Side-chain changes in a nanobody designed against an Rrf2 family regulator

Target, an Rrf2 family transcriptional regulator from Candidatus Aminicenantes bacterium: MKIPARIRYAVRILIELGKKKREPLPLHEIEKTQRVSSKFAKQILQPLERFGLVEGRRGRGGGYCLRLEPDKITLMDIFQAMGESMHLAPCLEAVGLCPRENYCGARDVWESLERILTDYFGRTTIRDLINKEQATGPD

Starting nanobody (VHH): EVQLVESGGGLVQAGGSLGLSCSASGLTARYYYTGWYRQAPGKQREFVARIYTNGNTDYADTVKGRFTISRDNAKNTVYLQMNSLKPEDTAVYYCSSTSFSGRAYWGQGTLVTVSS

Here is the predicted structure of the unmutated complex.
């Protein structure tokens, strides 16, 4: 079970944008801090902008900023914006995919975990993650 | 147990309106991608409308301007208001909620018949 790379980098980028209040963060700063190419950074930022989580500003002093307050952006919003899924088990990916689907006791456990994680991702915000970084700070 | 229960289907004259409801239990609907799909006899199931966790909406081109999806978080219910109905809107309408993992939960469907 792995969180997709595009989700992980989207979360990190959104944290950095949220720390900047309303000041745009230039693309080259995002590339530098996240150690990613311009192409990869745009592959993250474009879906976030289309979904309405970030806003691009053109011209000198331009860059990206959040369109919403950090406490209004959940981890679930990021999954939806990026079009990514985090698969828990093959038997949960589609109805009828697993021949044991109607008698497998472990399937019920995976379904329960999926619901727990969905609820957690639905209530966890970019504000929460910013607060965690500020609380742990550099030691 | 997760359950999605559609209601509000029935017979309506062309040009009329109908409101569908999808009540969820065993999950918190606002944390899921919830949408409406429909299947006419002999056809494949097709997308109708979707509401995202942040409230953004998507519509199939065939229903834009006529249908409106909405969510009531307090009632854990997603609605589909269908206006200006046409005979080609006749189908079984299903609601579906999809998790972060790509797994979808489906209701049993509600029949909508639009007579000319």
């Amino acid at each position: 079970m792995k969180i997709p790379a595009r989700i992980r980098y989207a979360v990190r980028i959104l944290i950095e944008l949220g720390k900047k209040k309303r000041e745009p963060l230039p693309l080259h700063e995002i590339e530098k801090t996240q150690r990613v190419s311009s192409k990869f950074a745009k592959q993250i930022l474009q879906p976030l902008e289309r979904f309405g989580l970030v806003e691009g500003r053109r011209g000198r002093g331009g860059g990206y900023c959040l369109r919403l307050e950090p406490d209004k952006i959940t981890l679930m919003d990021i999954f939806q914006a990026m079009g990514e899924s985090m698969h828990l088990a093959p038997c949960l990916e589609a109805v009828g995919l697993c021949p044991r689907e109607n008698y497998c006791g472990a399937r019920d456990v995976w379904e329960s975990l999926e619901r727990i994680l969905t609820d957690y991702f639905g209530r966890t915000t970019i504000r929460d993650l910013i607060n965690k970084e500020q609380a742990t700070g550099p030691d | 147990e997760v359950q999605l229960v559609e209601s509000g289907g029935g017979l309506v004259q062309a040009g009329g309106s109908l409101g569908l409801s999808c009540s969820a239990s065993g999950l918190t609907a606002r944390y899921y991608y919830t949408g409406w799909y429909r299947q006419a006899p002999g056809k494949q199931r097709e997308f109708v409308a979707r509401i995202y966790t942040n409230g953004n909406t998507d519509y199939a081109d065939t229903v834009k301007g006529r249908f409106t999806i909405s969510r009531d978080n307090a009632k854990n219910t997603v609605y589909l208001q269908m206006n200006s109905l046409k005979p080609e809107d006749t189908a079984v309408y299903y609601c579906s909620s999809t998790s972060f993992s790509g797994r979808a939960y489906w209701g049993q469907g509600t029949l909508v018949t639009v007579s000319s």

The site was largely helical. The binder's CDR3 reached a hydrophobic pocket formed by target Met76, Phe79, Met86 and Phe121, near the acidic Glu111 and Glu114. CDR1 lay along target Thr118 to Arg123, while CDR2 faced target Phe51, Asp77 and Gln80. All structures and binding outcomes here were computed predictions, and none was measured experimentally. Residues are numbered sequentially along each chain, not by an antibody scheme. Each candidate was made from, and compared with, the parent sequence, meaning the best binder so far.

1. Tyr32Asn and Tyr33Ala replaced two CDR1 rings, the first resting on target Thr118 and the second on Met76 and Gln80. The pair was predicted to impair binding. Asn32 only grazed target Gln80 and Thr118, and Ala33 hardly reached Gln80, so lost packing was a likely cause.

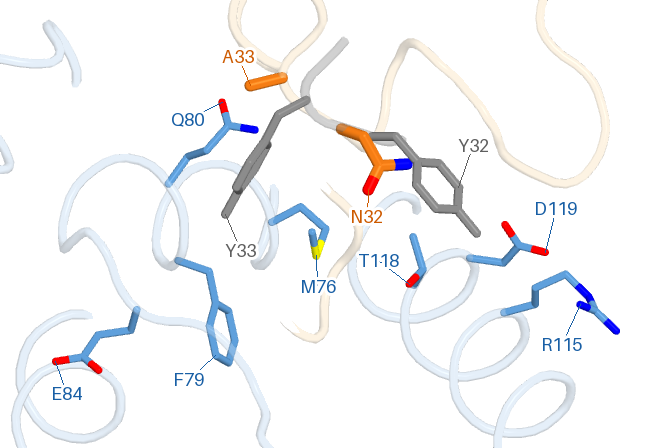
Tyr32Asn and Tyr33Ala near target Met76, Gln80 and Thr118, with old side chains gray, new ones orange and target residues blue. Only one of the repeated predictions is pictured each time, with dashes for its possible hydrogen bonds; only those that persist from model to model count as bonds in the text.

2. Tyr31Arg removed a ring lying against target Asp119, Gly122 and Arg123, while Ser101Val removed a CDR3 hydroxyl bonded to target Glu114. This candidate was predicted to be severely damaging. It could not be placed reliably on the target, leaving either loss a possible explanation.

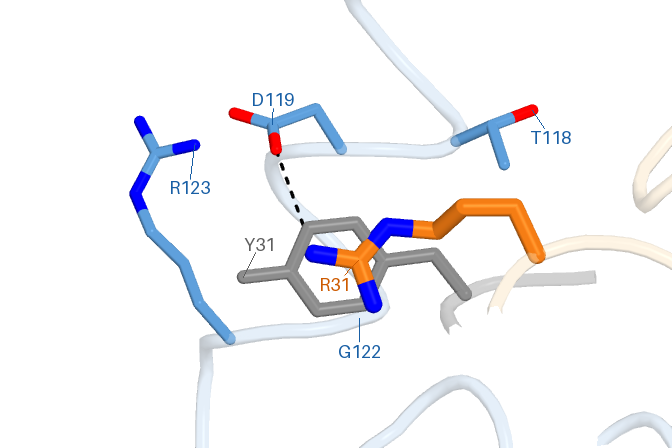
Tyr31Arg beside target Asp119, Gly122 and Arg123.

3. Tyr33Thr shortened the side chain touching target Met76 and Gln80, and Asn56Gly deleted a CDR2 amide bonded to the backbone of target Phe51. Binding was predicted to weaken. Thr33 formed a hydrogen bond with target Gln80, but Gly56 made no lasting contact, and the new bond apparently did not repay the losses.

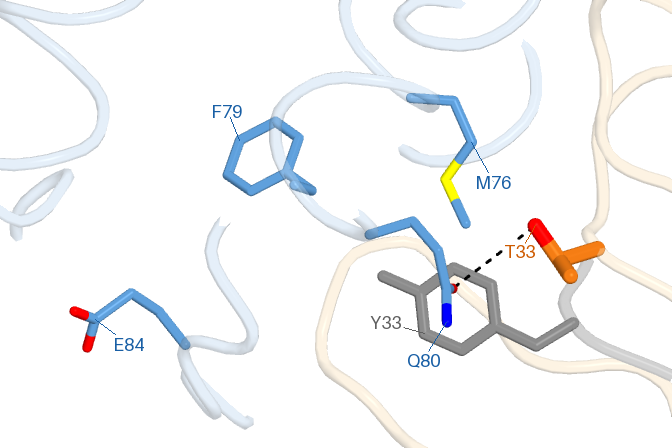
Tyr33Thr near target Met76, Phe79 and Gln80.

4. Tyr52Gly took a ring away from target Phe51 and Gln80, and Phe100Lys replaced the residue occupying the hydrophobic pocket. Together they were predicted to impair binding greatly. No dependable pose emerged; burying a charge among nonpolar side chains is generally costly, although the missing tyrosine may also have mattered.

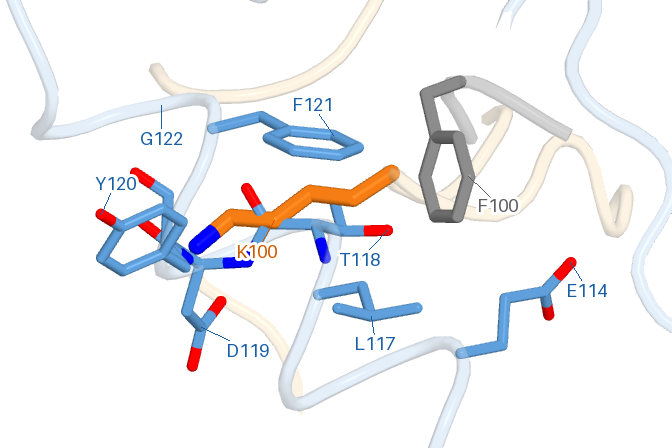
Phe100Lys laid onto the parent pose, near target Leu117, Thr118 and Phe121.

5. Tyr31Phe removed the hydroxyl from the ring beside target Asp119, while Ser99Arg replaced a small CDR3 residue hydrogen-bonded to target Glu114. The prediction was for much weaker binding. The modelled arrangement was uncertain, but arginine may have been too bulky despite its complementary charge.

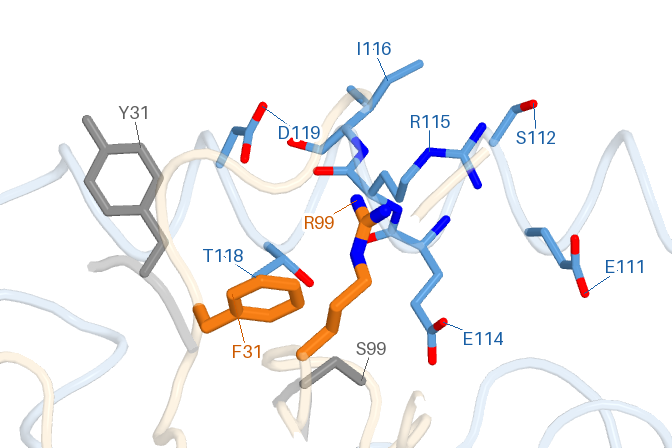
Tyr31Phe and Ser99Arg laid onto the parent pose, near target Glu114, Arg115 and Asp119.

6. Tyr31Gly eliminated the side chain covering target Asp119, Gly122 and Arg123, and Asn56Ile replaced the amide bonded to target Phe51. The changes were predicted to be damaging. Without a reliable pose, contacts could not explain the result.

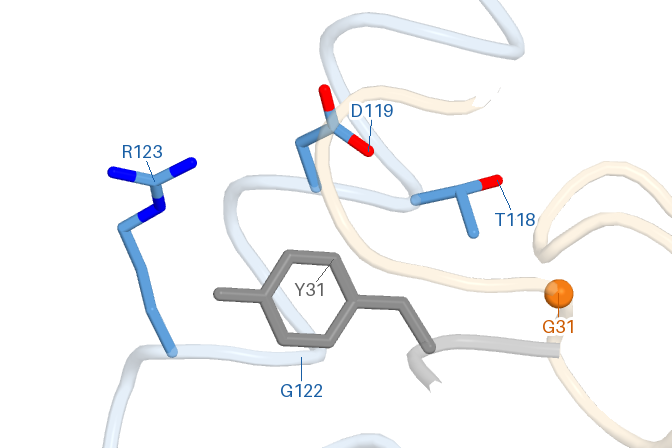
Tyr31Gly laid onto the parent pose, beside target Asp119, Gly122 and Arg123.

7. Tyr31Asn exchanged the same CDR1 ring for an amide, and Phe100Tyr added a hydroxyl to the ring among target Met76, Phe79 and Phe121. Binding was predicted to weaken sharply. The binder's position was unresolved; the pocket may have lacked room or a partner for the hydroxyl.

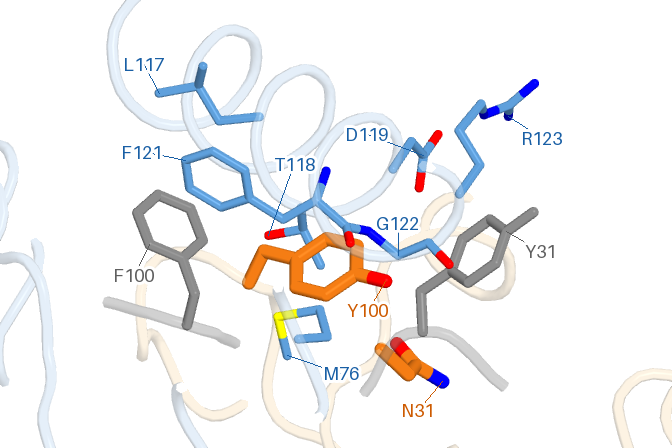
Tyr31Asn and Phe100Tyr laid onto the parent pose, near target Met76, Asp119 and Phe121.

8. Asn54Ile altered a CDR2 residue that touched target Phe51 and bonded through its backbone to target Asp77. Ser101Thr added a methyl group to a residue bonded to target Glu114 and His87. The combination was predicted to improve binding and became the parent sequence. Ile54 nestled against target Phe51, Gly52, Leu53, Leu68 and Asp77, while Thr101 kept its bonds and reached target Met86 and Leu88. Binder Arg30 also gained a salt bridge to target Asp77. Added hydrophobic contact probably helped, at either position or both.

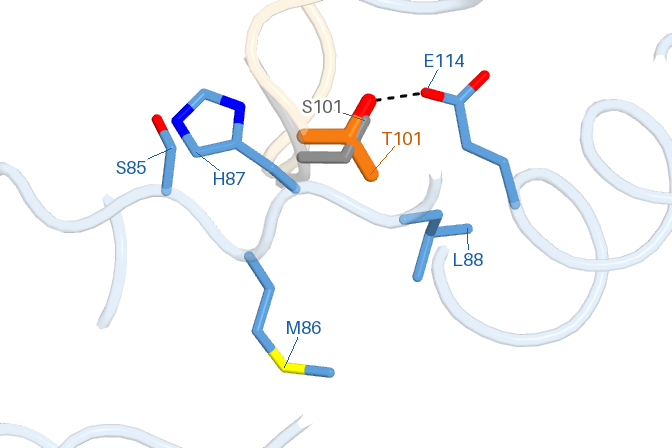
Ser101Thr among target Met86, His87, Leu88 and Glu114.

9. Ser99Thr enlarged one hydrogen-bonding partner of target Glu114, and Thr101Gly removed another, which also touched target Met86 and Leu88. This was predicted to impair binding. Thr99 merely brushed target Glu114 and Thr118, and Gly101 retained only its backbone bond to target His87. Binder Tyr105 also lost its bond to Glu114, suggesting a loosened network around that target glutamate.

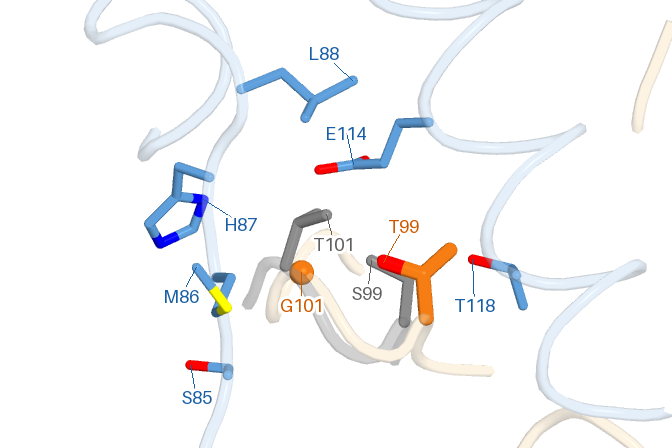
Ser99Thr and Thr101Gly near target Met86, Leu88, Glu114 and Thr118.

10. Tyr52Asp substituted an acid for the ring on target Phe51 and Gln80, while Ser99Val removed a hydroxyl bonded to target Glu114. The candidate was predicted to be highly damaging. The binder shifted, with Asp52 touching only target Phe51 and Val99 meeting target Glu114 without a hydrogen bond. Both losses plausibly contributed.

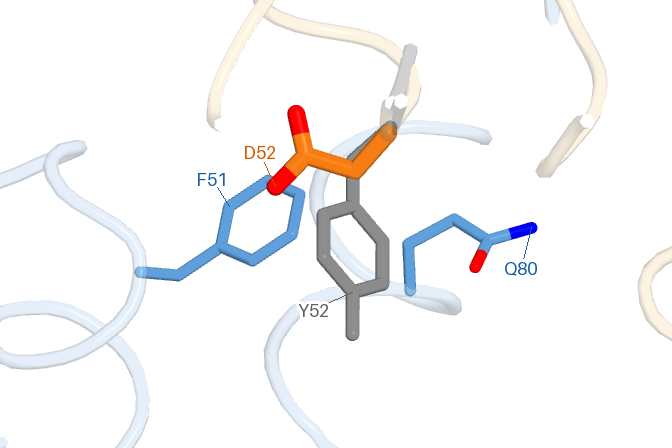
Tyr52Asp beside target Phe51 and Gln80.

11. Tyr31Phe modified the ring now resting on target Thr118, Asp119 and Gly122, and Thr101His enlarged the residue contacting target Met86, Leu88 and Glu114. These changes were predicted to weaken binding greatly. No trustworthy pose was obtained, so crowding by histidine remained only a possibility.

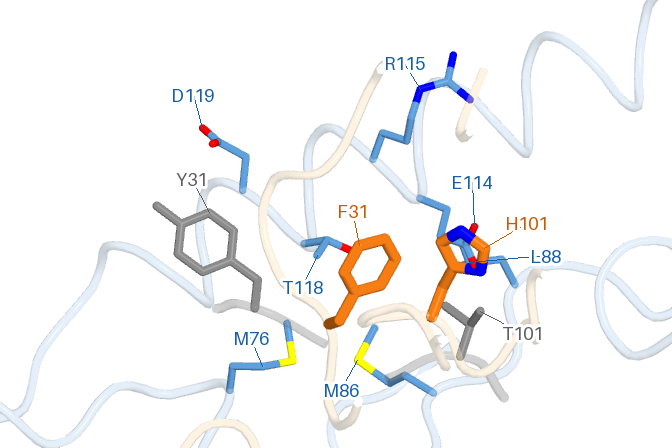
Tyr31Phe and Thr101His laid onto the parent pose, near target Met86, Glu114 and Asp119.

12. Tyr31Ile placed a branched side chain where the ring met target Thr118, Asp119 and Gly122, and Tyr33Phe removed the hydroxyl from the residue on target Gln80. Severe impairment of binding was predicted. The complex was too uncertain for contacts to supply a reason.

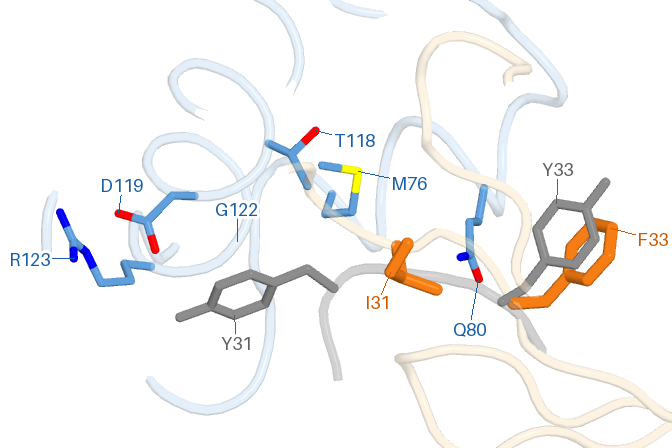
Tyr31Ile and Tyr33Phe laid onto the parent pose, near target Gln80, Asp119 and Gly122.

13. Tyr31His introduced a smaller ring beside target Asp119, and Thr53Ile replaced a CDR2 residue hydrogen-bonded to target Asp77 and Gln80. The pair was predicted to be strongly damaging. Although no pose was well defined, isoleucine cannot form threonine's side-chain bonds, which may account for part of the loss.

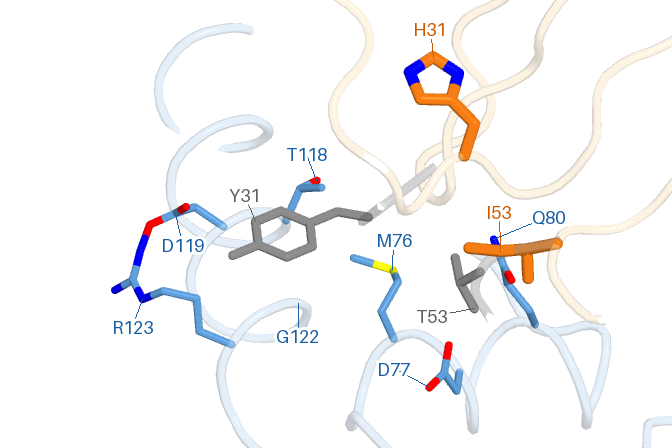
Tyr31His and Thr53Ile near target Asp77, Gln80, Asp119 and Gly122.

14. Tyr33Gln replaced the ring on target Gln80, and Ser99Thr added a methyl group to the serine bonded to target Glu114. The changes were predicted to be advantageous, and both were carried forward. Gln33 scarcely contacted target Gln80, whereas Thr99 lay against target Glu114 and Thr118 and hydrogen-bonded to the latter. This closer fit may have helped, but Ser99Thr had also appeared in candidate 9, so any benefit could depend on, or be outweighed by, the accompanying change.

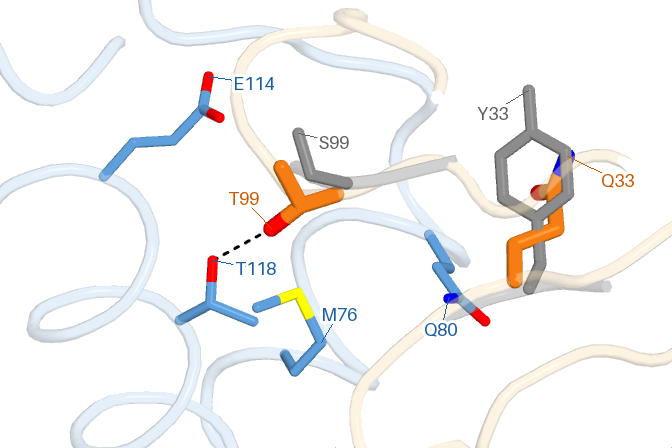
Tyr33Gln and Ser99Thr near target Gln80, Glu114 and Thr118.

15. Tyr31Phe took a hydroxyl from the ring on target Asp119, Gly122 and Arg123, while Phe100Tyr added one to the ring in the hydrophobic pocket. Binding was predicted to be far weaker. The pose was again indeterminate, and because both changes had occurred in other damaging pairs, neither could be singled out.

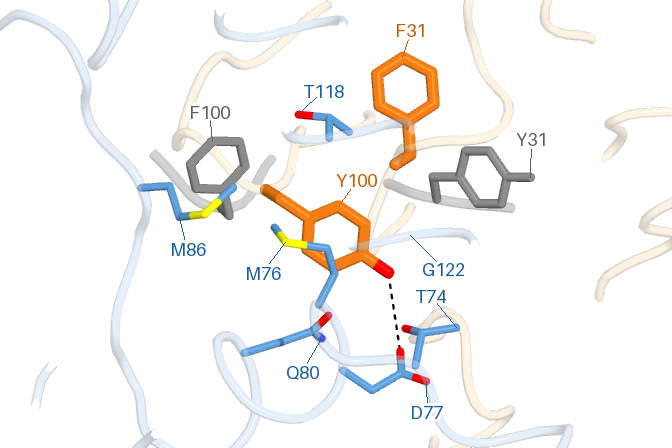
Tyr31Phe and Phe100Tyr near target Met76, Met86, Thr118 and Gly122.

16. Asn56Val replaced the amide that touched and bonded to target Phe51. Phe100Val shrank the residue contacting target Met76, Phe79, Met86, Leu117, Thr118 and Phe121. This candidate was predicted to strengthen binding and became the parent sequence. Val56 rested on target Phe51; Val100 kept all those pocket partners except Leu117 and added a backbone bond to target Thr118. Binder Tyr32 gained a bond to target Asp119, although binder Thr99 lost its hold on target Thr118. A compact side chain may have let CDR3 settle better, but the two changes were not separated.

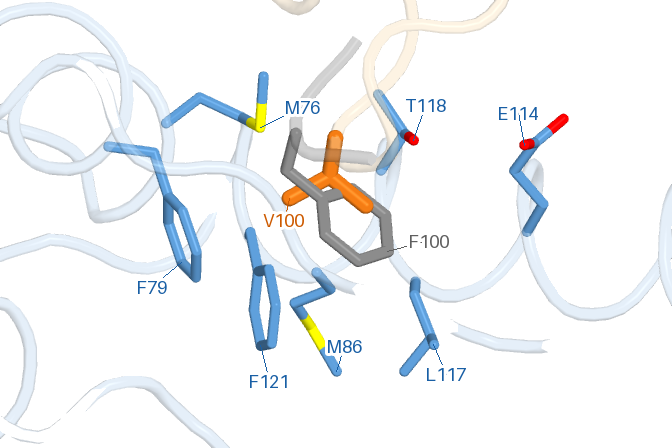
Phe100Val among target Met76, Phe79, Met86, Thr118 and Phe121.

17. Gly26Asp added a charge at a CDR1 position without stable target contact, and Val100Tyr enlarged the residue enclosed by target Met76, Phe79, Met86 and Phe121. The pair was predicted to impair binding severely. No credible pose resulted, as with every candidate carrying Tyr100, making that residue the likelier cause.

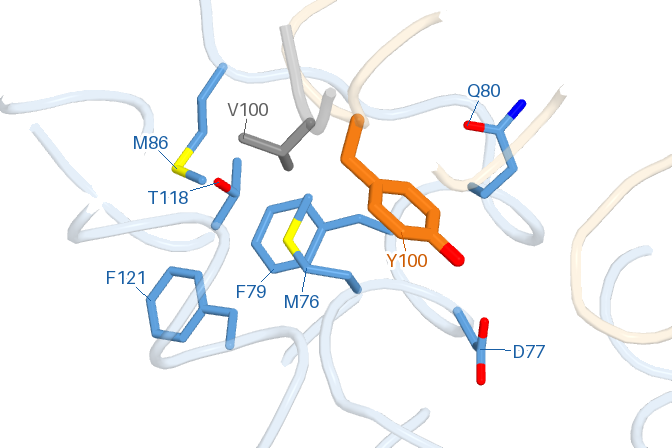
Val100Tyr among target Met76, Phe79, Met86 and Phe121.

Candidate 16 was the best design, with a confidently modelled interface and much stronger predicted binding than the starting nanobody. It carried Tyr33Gln, Asn54Ile, Asn56Val, Ser99Thr, Phe100Val and Ser101Thr.

Final sequence: EVQLVESGGGLVQAGGSLGLSCSASGLTARYYQTGWYRQAPGKQREFVARIYTIGVTDYADTVKGRFTISRDNAKNTVYLQMNSLKPEDTAVYYCSSTTVTGRAYWGQGTLVTVSS

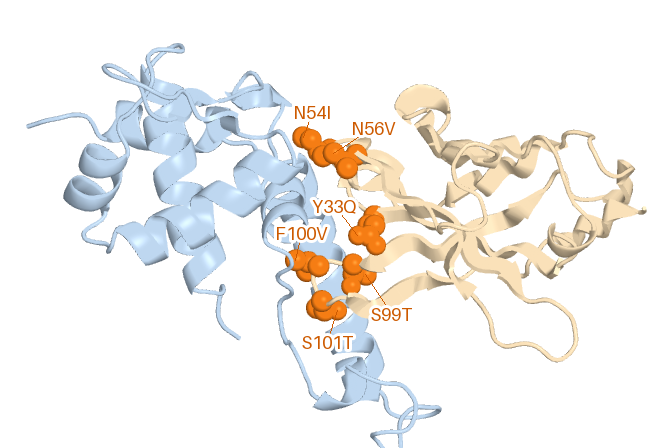
The final complex, with the target pale blue, the binder pale orange and side chains differing from the start as orange spheres.

Because changes always came in pairs, the preferences of individual positions remain inferences. In CDR3, the predictions favored a nonpolar residue at binder position 100, valine or phenylalanine, seated in the pocket with its backbone bonded to target Met86. On either side they favored small hydroxyl-bearing residues, with Thr99 and Thr101 both bonding to target Glu114 in the final model. Binder Arg103, never varied, supplied salt bridges to target Glu111 and Glu114.

In CDR2, the favored arrangement combined Tyr52 on target Phe51 and Gln80, Thr53 bonded to target Asp77 and Gln80, and hydrophobic Ile54 against target Leu53 and Leu68. Binder positions 33 and 56 accommodated glutamine and valine, respectively, but showed no simple rule. In CDR1, the predictions favored keeping Tyr31 against target Asp119, Gly122 and Arg123, since every candidate lacking it, even with phenylalanine, lost a reliable pose. They also argued against lysine or tyrosine at binder position 100, bulky or hydroxyl-free residues at 99 and 101, and removal of the ring at 52 or the hydroxyl at 53.